The target is a bacterial Archease domain-containing protein.

Target sequence: MGHEIIDELSRADIAFRVRGRDLEDLFRAGAQALISIMLHDPGDIRPSISIAFECRAPDPELLYFDFLQEFIFYKDSERLLLLPERIDIAGSAEGYRLACAAKGEKIDQGRHLFIVDIKAITMHHLSVVKEKGTWSATVVVDV

Starting minibinder sequence: MDSVYVSEDIEYKDGTLTFRLKALIRFPSGRWVKAPQSQEIKFDEIKNPERLAWFIEKALEYRERYRRAFLRLVRRFRRRRR

Modelled complex:
Amino acid sequence: MGHEIIDELSRADIAFRVRGRDLEDLFRAGAQALISIMLHDPGDIRPSISIAFECRAPDPELLYFDFLQEFIFYKDSERLLLLPERIDIAGSAEGYRLACAAKGEKIDQGRHLFIVDIKAITMHHLSVVKEKGTWSATVVVDV
Amino acid sequence: MDSVYVSEDIEYKDGTLTFRLKALIRFPSGRWVKAPQSQEIKFDEIKNPERLAWFIEKALEYRERYRRAFLRLVRRFRRRRR
């Protein structure tokens, strides 16, 4: 509900946009969109496993890429579907840091019906901008 | 080692840095099987040197994380299948 699909490129790419009042809201919406794109029912992810991770990048665009890639990493490497519970982002002259507490569960073939599997976050059409007090982000994912 | 091999490839072309990791499992019979997990991470549209350096460092970090995860998975597979 907090995202929109941009007209996809031919074949296996999906572009999507999210919005947020601040960077934490924006990033949360991005991670939620990943799950909504992949699963028929995004509400089927139970918060039984906790993961904490950090990201660092020189700007919000690269931070968004690195943050989203963490969810793909855990899905592929641990078969773990995650949603962010808490996100803290701090910016300075030296760059941006992010700390995320995420929760989720192992993939369960009986409950988690995948519509599509996202293979990678790409830099294609990657954008994080602030317009009239609202943050907006776009990205293309490879499926 | 004769049970698991990891193939890694990092390519930079036309503003895109691509990391690929594939795992191949060799059974005692000498037969090769590709592990089901292959990972591809793309850092495309790299247009300035500062971003490129960050992407290279990040790709190397992810390569090591994926490699360790693959090796743990393959070790569990070997023990459970014996």

All structures and binding effects described here are predicted by computation, and none has been measured in a laboratory.

Problem: On binder strand 4, Gln39 rests against target Asp76, and Lys42 grazes the target around Thr122. On the binder helix, Arg51 forms salt bridges with target Asp59 and Glu61 and touches Leu62. What do p.Gln39Phe, p.Lys42Tyr and p.Arg51Met do together?

Solution: Predicted affinity is higher, and all three changes are kept. Phe39 lies against target Gln69 and Phe73, Tyr42 contacts target Ala120 and Thr122 and hydrogen-bonds to Asp142, and Met51 meets target Met123. The added packing may outweigh the lost salt bridges, though no single change can take the credit.

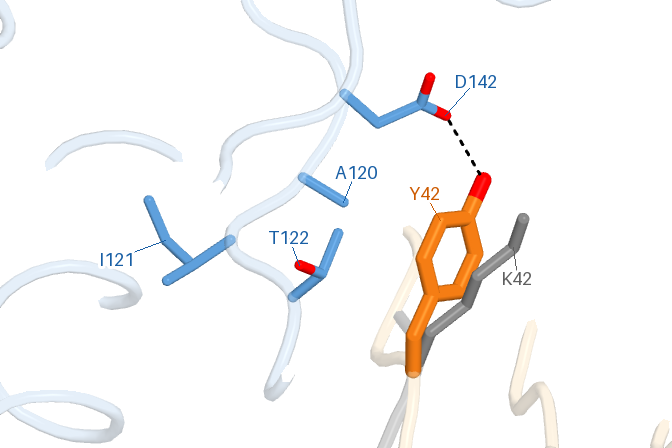
The p.Lys42Tyr change, with the old side chain gray, the new one orange, and target Ala120, Ile121, Thr122 and Asp142 blue. Here and below, any dashes link polar atoms that lie close in one sampled model; the description keeps to bonds found in a majority of the models.

Problem: Binder Tyr5, on strand 1, has no steady target contact. Asp44, on strand 4, touches target Met123 and His124, and binder Met51 shares Met123. How does a variant with p.Tyr5Asp, p.Asp44Glu and p.Met51Leu fare?

Solution: Its predicted affinity is lower than that of the best design so far, so it is dropped. The binder shifts: Glu44 finds no lasting partner, Leu51 moves to target Leu62, and binder Phe39 leaves target Gln69 and Phe73. That rearrangement probably causes the loss, but which change drives it is unclear.

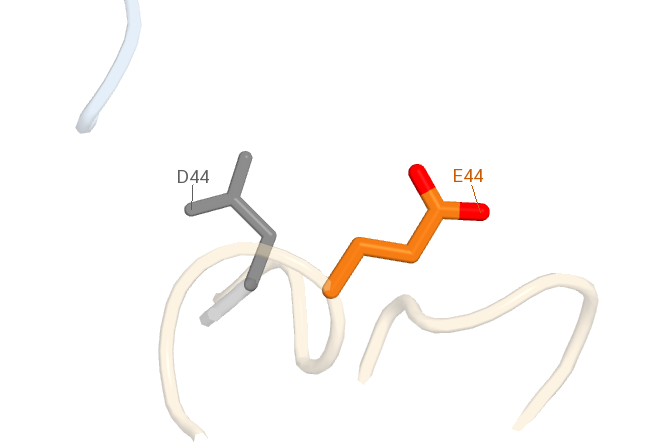
The p.Asp44Glu change, with the old binder laid onto the new pose and no target residue near enough to draw.

Problem: Binder Ser38, in a loop, only brushes target Asp76. Tyr62, on the binder helix, lies against target Gln69, Glu70 and Phe73 and hydrogen-bonds to Glu70. What follows from p.Ser38Asp and p.Tyr62Asn?

Solution: Predicted affinity is far lower, and neither change stays. No reliable bound arrangement emerges. A likely reason is that asparagine is too small to cover the surface beneath the tyrosine ring.

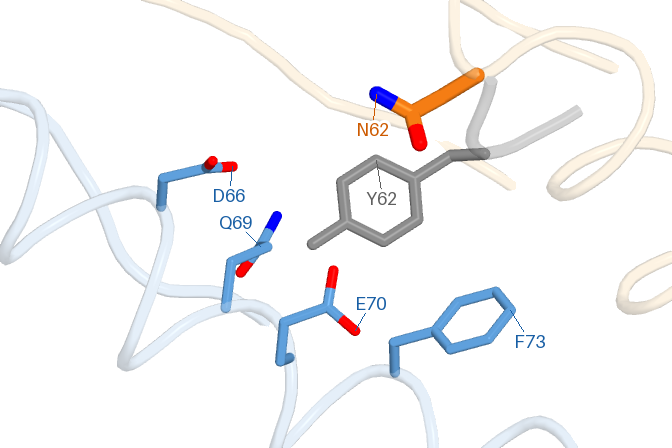
The p.Tyr62Asn change beside target Asp66, Gln69, Glu70 and Phe73.

Problem: On binder strand 4, Phe39 contacts target Gln69 and Phe73, while Phe43 contacts target Phe65 and Met123. What happens with p.Phe39Asn and p.Phe43Lys?

Solution: The variant is discarded with much lower predicted affinity, and its position on the target is uncertain. Polar and charged side chains presumably make poor substitutes for rings on these largely nonpolar patches.

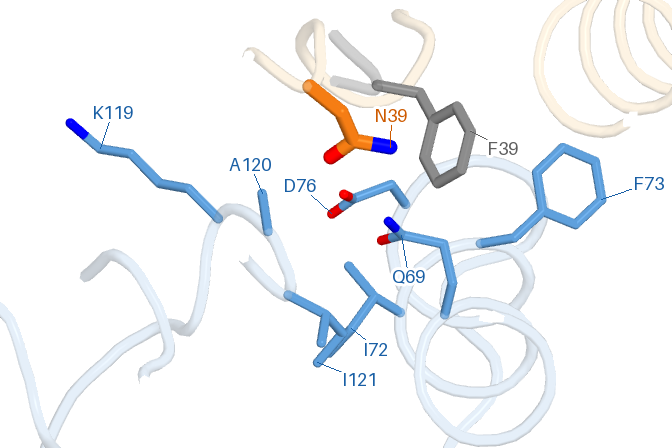
The p.Phe39Asn change, laid onto the earlier pose near target Gln69, Ile72 and Phe73.

Problem: Binder Ile41, on strand 4, sits against target Phe65, and Phe70, on the binder helix, skims target Asp76 and Ser77. Where do p.Ile41Arg and p.Phe70Trp lead?

Solution: They lead to far lower predicted affinity and are left behind. The complex cannot be modelled with confidence. Burying arginine's charge against target Phe65 could be costly, although tryptophan's bulk may also matter.

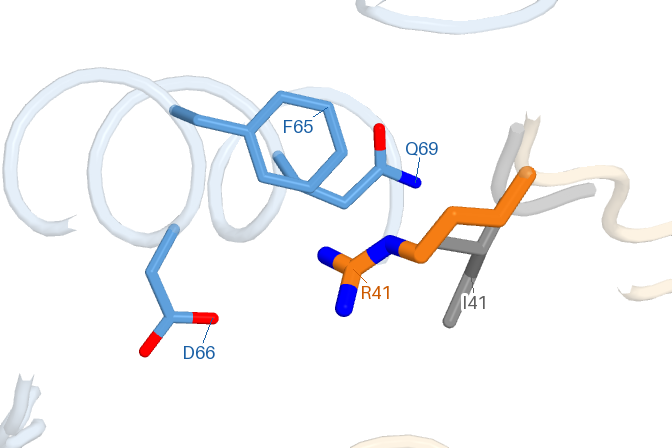
The p.Ile41Arg change with target Phe65, Asp66 and Gln69.

Problem: Binder Glu45, in a loop, hardly reaches target Met123, while Tyr66, on the binder helix, leans on target Phe73. What is the effect of p.Glu45Asp and p.Tyr66Phe?

Solution: Predicted affinity rises, making this the best design so far. Phe66 touches target Phe73 and Ser77, Asp45 has no steady contact, and binder Tyr62 regains a hydrogen bond to target Asp66. Removing the hydroxyl may let the ring settle more easily, but the two changes are not tested apart.

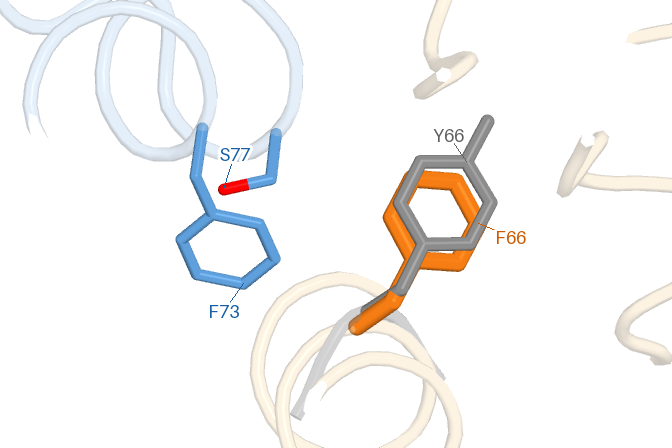
The p.Tyr66Phe change next to target Phe73 and Ser77.

Problem: Binder Phe39 and Phe66 both touch target Phe73, with the first also reaching Gln69 and the second Ser77. How do p.Phe39Tyr and p.Phe66Asn compare?

Solution: Predicted affinity falls steeply, so both phenylalanines remain. There is no dependable pose to inspect. Both changes add polarity around target Phe73, and one removes a ring, which plausibly weakens the aromatic cluster.

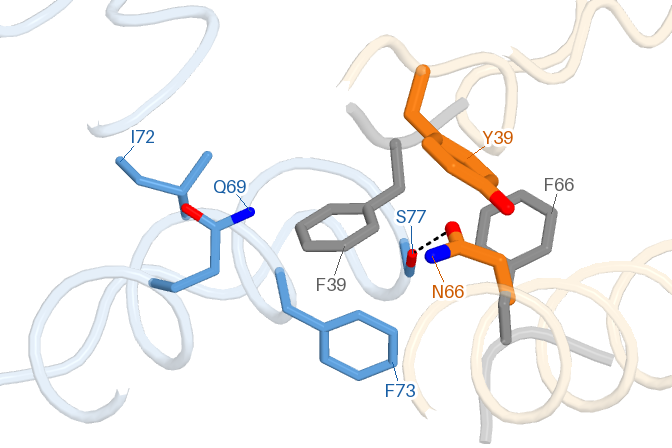
The p.Phe39Tyr and p.Phe66Asn changes among target Gln69, Ile72, Phe73 and Ser77.

Problem: Arg65, on the binder helix, forms a salt bridge with target Glu70 and, like binder Phe39, touches target Phe73. What comes of p.Phe39Glu and p.Arg65Glu?

Solution: Far lower predicted affinity rules the variant out, and no convincing complex is found. This target helix already carries Glu70, Asp76 and Glu78, so the added acids are probably repelled, on top of the lost packing.

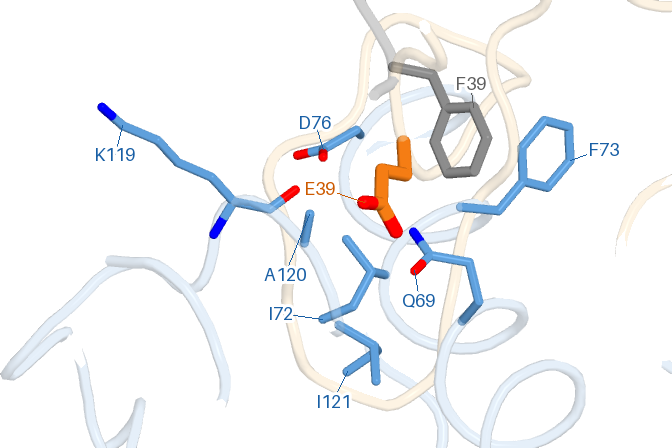
The p.Phe39Glu change, laid onto the earlier pose near target Gln69, Phe73 and Asp76.

Problem: Lys58, on the binder helix, lies along target Asp66 and forms a salt bridge with it. What does p.Lys58Gln do alone?

Solution: Predicted affinity is much lower, and lysine stays. The binder can no longer be placed reliably. Glutamine is polar but shorter and neutral, which suggests that this site depends on a positive charge reaching target Asp66.

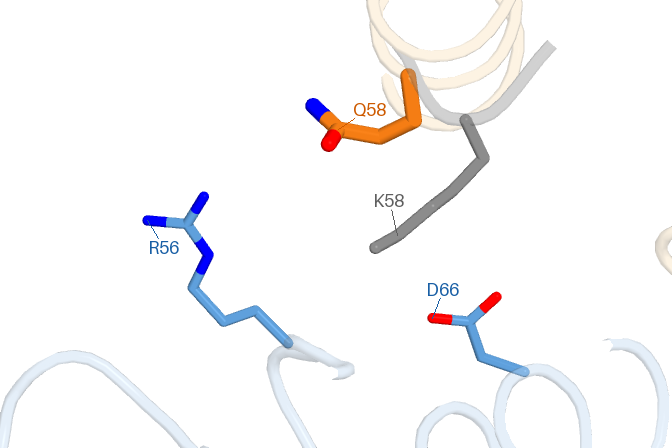
The p.Lys58Gln change, laid onto the earlier pose with target Arg56 and Asp66.

Problem: Binder Tyr62 now hydrogen-bonds to target Asp66 and Glu70 while covering Gln69, Glu70 and Phe73. How does p.Tyr62Val turn out?

Solution: The result is lower predicted affinity, so tyrosine is retained. Val62 touches only target Phe73. It apparently preserves some hydrophobic contact but lacks the reach and the hydroxyl to engage the acids.

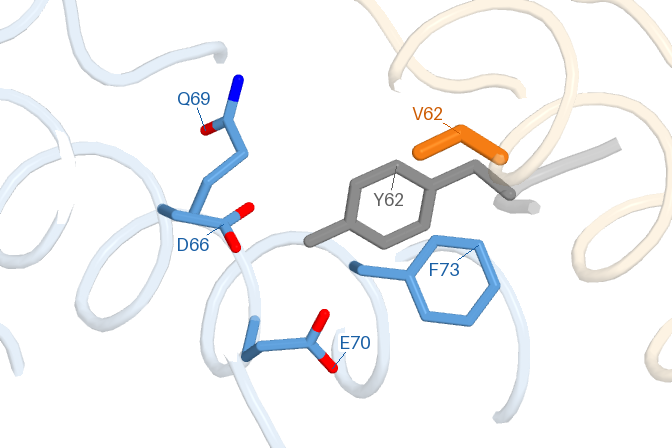
The p.Tyr62Val change facing target Asp66, Gln69, Glu70 and Phe73.

Problem: Binder Glu40, on strand 4, hydrogen-bonds through its backbone to target Gln69. What should we expect from p.Glu40Val?

Solution: Predicted affinity is higher, and the change is carried forward. Val40 keeps the backbone bond and adds no contact, so the contacts do not explain the gain. Valine's preference for strands, or the removal of a negative charge near an acidic target, might contribute.

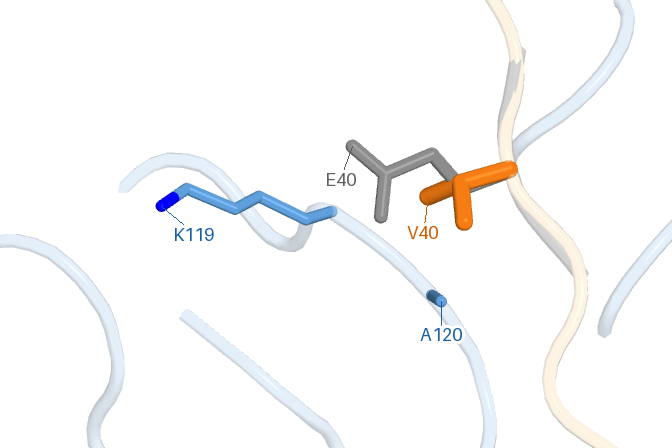
The p.Glu40Val change near target Lys119 and Ala120.

Problem: Binder Ser38 grazes target Asp76. Binder Phe39 and Tyr62 both cover target Gln69 and Phe73, and the tyrosine also bonds to Glu70. What results from p.Ser38Asp, p.Phe39Gln and p.Tyr62Asn?

Solution: Predicted affinity drops sharply, and the variant is set aside without a trustworthy pose. Taking two rings off the same patch is the likeliest cause.

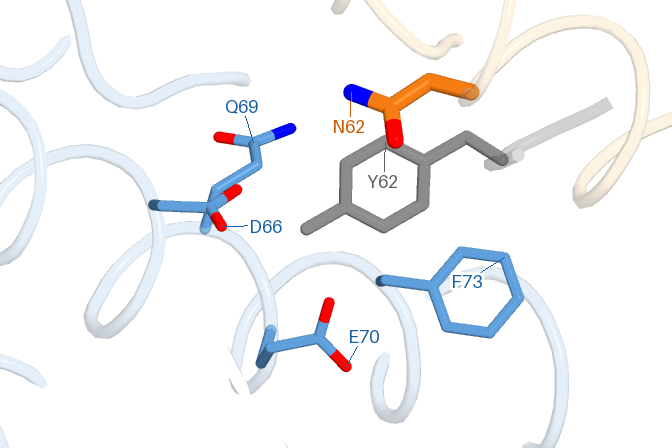
The p.Tyr62Asn change shown with target Asp66, Gln69, Glu70 and Phe73.

Problem: Binder Phe39 still spans target Gln69 and Phe73. What if the only change is p.Phe39Met?

Solution: Methionine gives lower predicted affinity and is not adopted. Met39 holds target Phe73 but loses Gln69, and binder Ile41 comes off target Phe65. A flat, rigid ring seems to fit here better than a flexible hydrophobic chain.

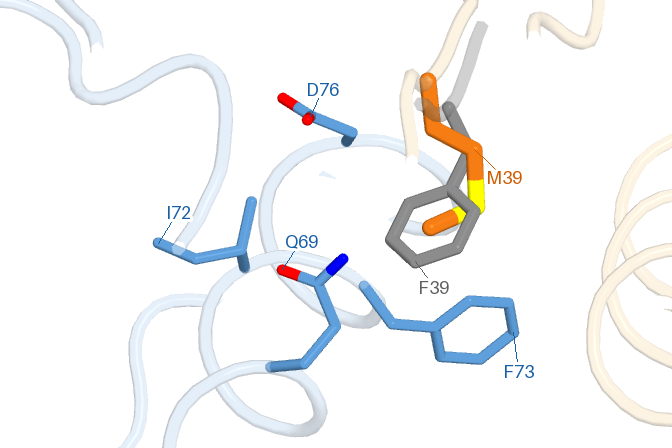
The p.Phe39Met change beside target Gln69, Ile72, Phe73 and Asp76.

Problem: Binder Ala23, on strand 2, makes no lasting contact with the target. How does p.Ala23Gly fare?

Solution: Predicted affinity is essentially unchanged, and the best design so far stands. Gly23 also has no steady partner, so the missing methyl group probably matters little to the interface.

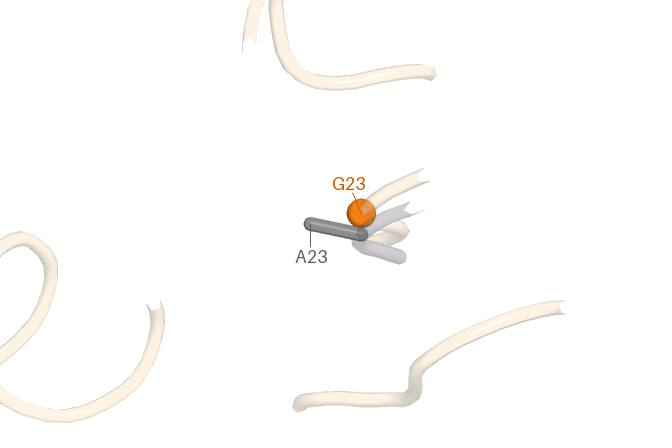
The p.Ala23Gly change, with no target residue close enough to show.

Problem: Binder Ser38 brushes target Asp76, and binder Asp44 now hydrogen-bonds to target His124. What do p.Ser38Asp and p.Asp44Glu do as a pair?

Solution: They raise predicted affinity, and both are kept. Asp38 still only skims target Asp76. Glu44 keeps the bond to target His124, adds one to the Met123 backbone, and rests against both residues. Its extra length may be what helps, though this is not isolated. Both changes also appear in earlier, discarded variants, so a combination's result need not hold for each member.

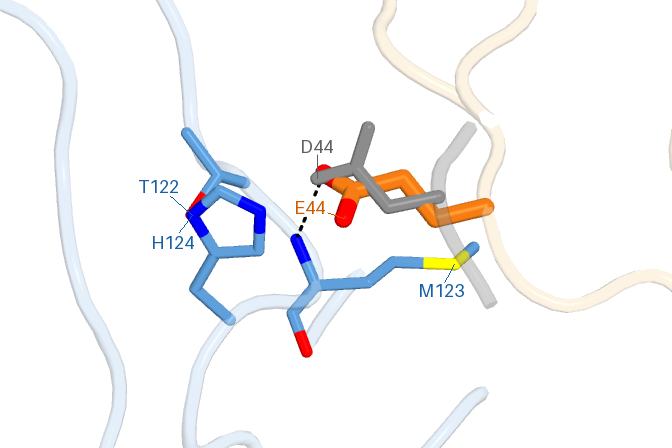
The p.Asp44Glu change with target Thr122, Met123 and His124.

Problem: Neither Tyr5 on binder strand 1 nor Glu50 on the binder helix has a steady target partner. What follows from p.Tyr5Lys and p.Glu50Arg?

Solution: Predicted affinity stays about level, and neither change is taken up. Lys5 finds no partner, while Arg50 hydrogen-bonds to the backbone of target Glu94. Such a peripheral bond may do little more than replace one to water.

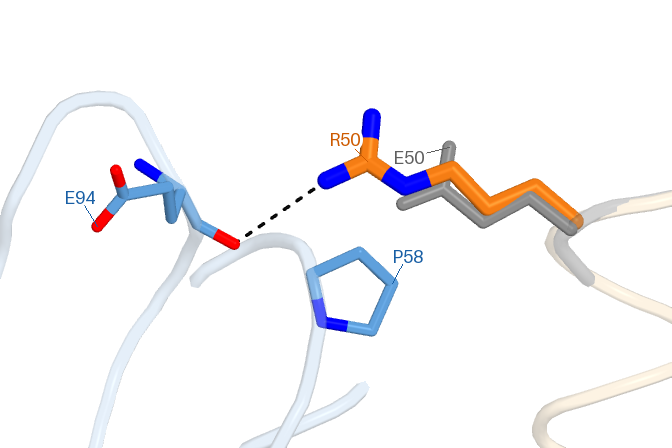
The p.Glu50Arg change near target Pro58 and Glu94.

Problem: Binder Gln37, in a loop, touches and hydrogen-bonds to target Asp76. Trp54, on the binder helix, bonds to the backbone of target Arg56 and nestles against Ala57, Pro58, Leu62 and Asp66. What happens with p.Gln37Leu and p.Trp54Phe?

Solution: Predicted affinity is far lower, and the pair is dropped. Leu37 moves to target Ser77, while Phe54 keeps only target Ala57, Pro58 and Leu62. Neither new side chain can hydrogen-bond, which probably explains part of the loss.

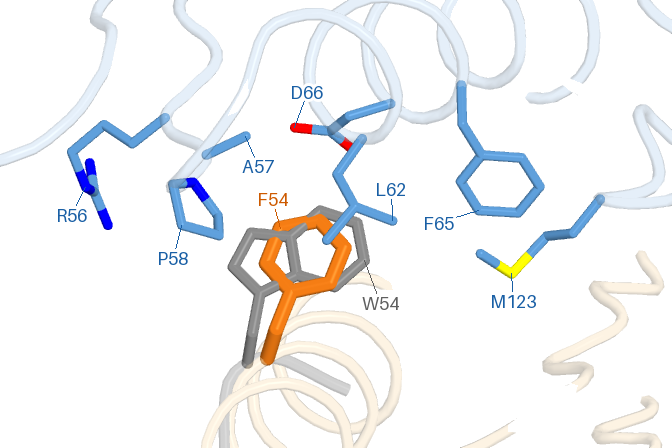
The p.Trp54Phe change among target Arg56, Ala57, Pro58, Leu62 and Asp66.

Problem: Binder Pro36, in a loop, has no regular target contact, and Trp54 sits in that same site by target Arg56 and Pro58. What about p.Pro36Ser with p.Trp54Phe?

Solution: Again predicted affinity is much lower, and the changes are not kept. Ser36 scarcely reaches target Asp76, and Phe54 lacks the contacts with target Arg56 and Asp66. The binder also shifts, pulling its Phe39 off target Phe73. Tryptophan's loss is the common suspect in these two variants, though it is never tested alone.

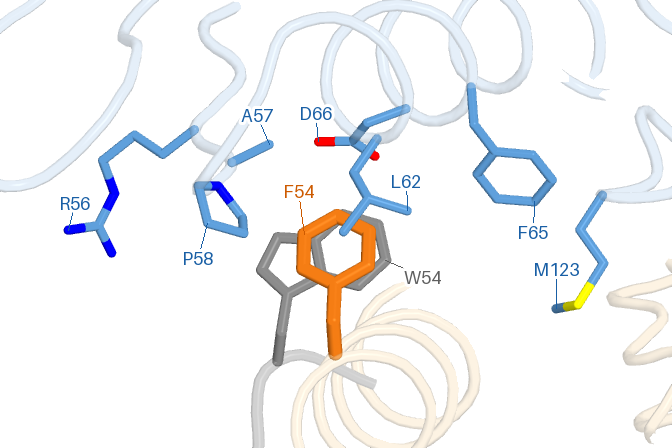
The p.Trp54Phe change in this variant, with target Arg56, Ala57, Pro58, Leu62 and Asp66.

The best design overall carries p.Ser38Asp, p.Gln39Phe, p.Glu40Val, p.Lys42Tyr, p.Asp44Glu, p.Glu45Asp, p.Arg51Met and p.Tyr66Phe. Its predicted affinity is far higher than the starting design's, and its interface is modelled with confidence.

Final sequence: MDSVYVSEDIEYKDGTLTFRLKALIRFPSGRWVKAPQDFVIYFEDIKNPEMLAWFIEKALEYRERFRRAFLRLVRRFRRRRR

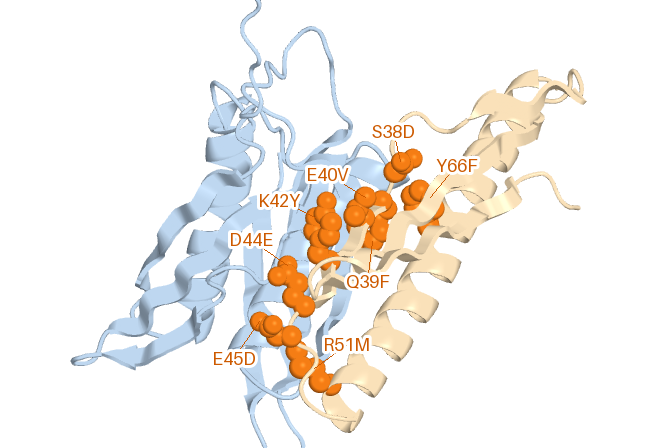
The whole final complex, with the target pale blue, the binder pale orange, and side chains that differ from the start as orange spheres.

What, then, does this target want? The predictions favor aromatic rings around target Phe73, supplied by binder Phe39, Tyr62 and Phe66, with the tyrosine also bonding to target Glu70. Along binder strand 4, they favor hydrophobic Ile41 and Phe43 against target Phe65, Tyr42 reaching target Asp142, and Glu44 reaching target Met123 and His124.

On the binder helix, they favor Trp54, which combines broad packing with a bond to the target Arg56 backbone, and positive charges facing the target's acids. Binder Lys58, Arg65 and Arg72 pair with target Asp66, Glu70 and Glu78, respectively. Single changes support binder Phe39, Val40, Lys58 and Tyr62 directly, while the rest is inferred from combinations or contacts. The predictions argue against shrinking the interface rings, putting polar or charged groups on the nonpolar patches, and neutralizing or reversing the charges that face target Asp66 and Glu70.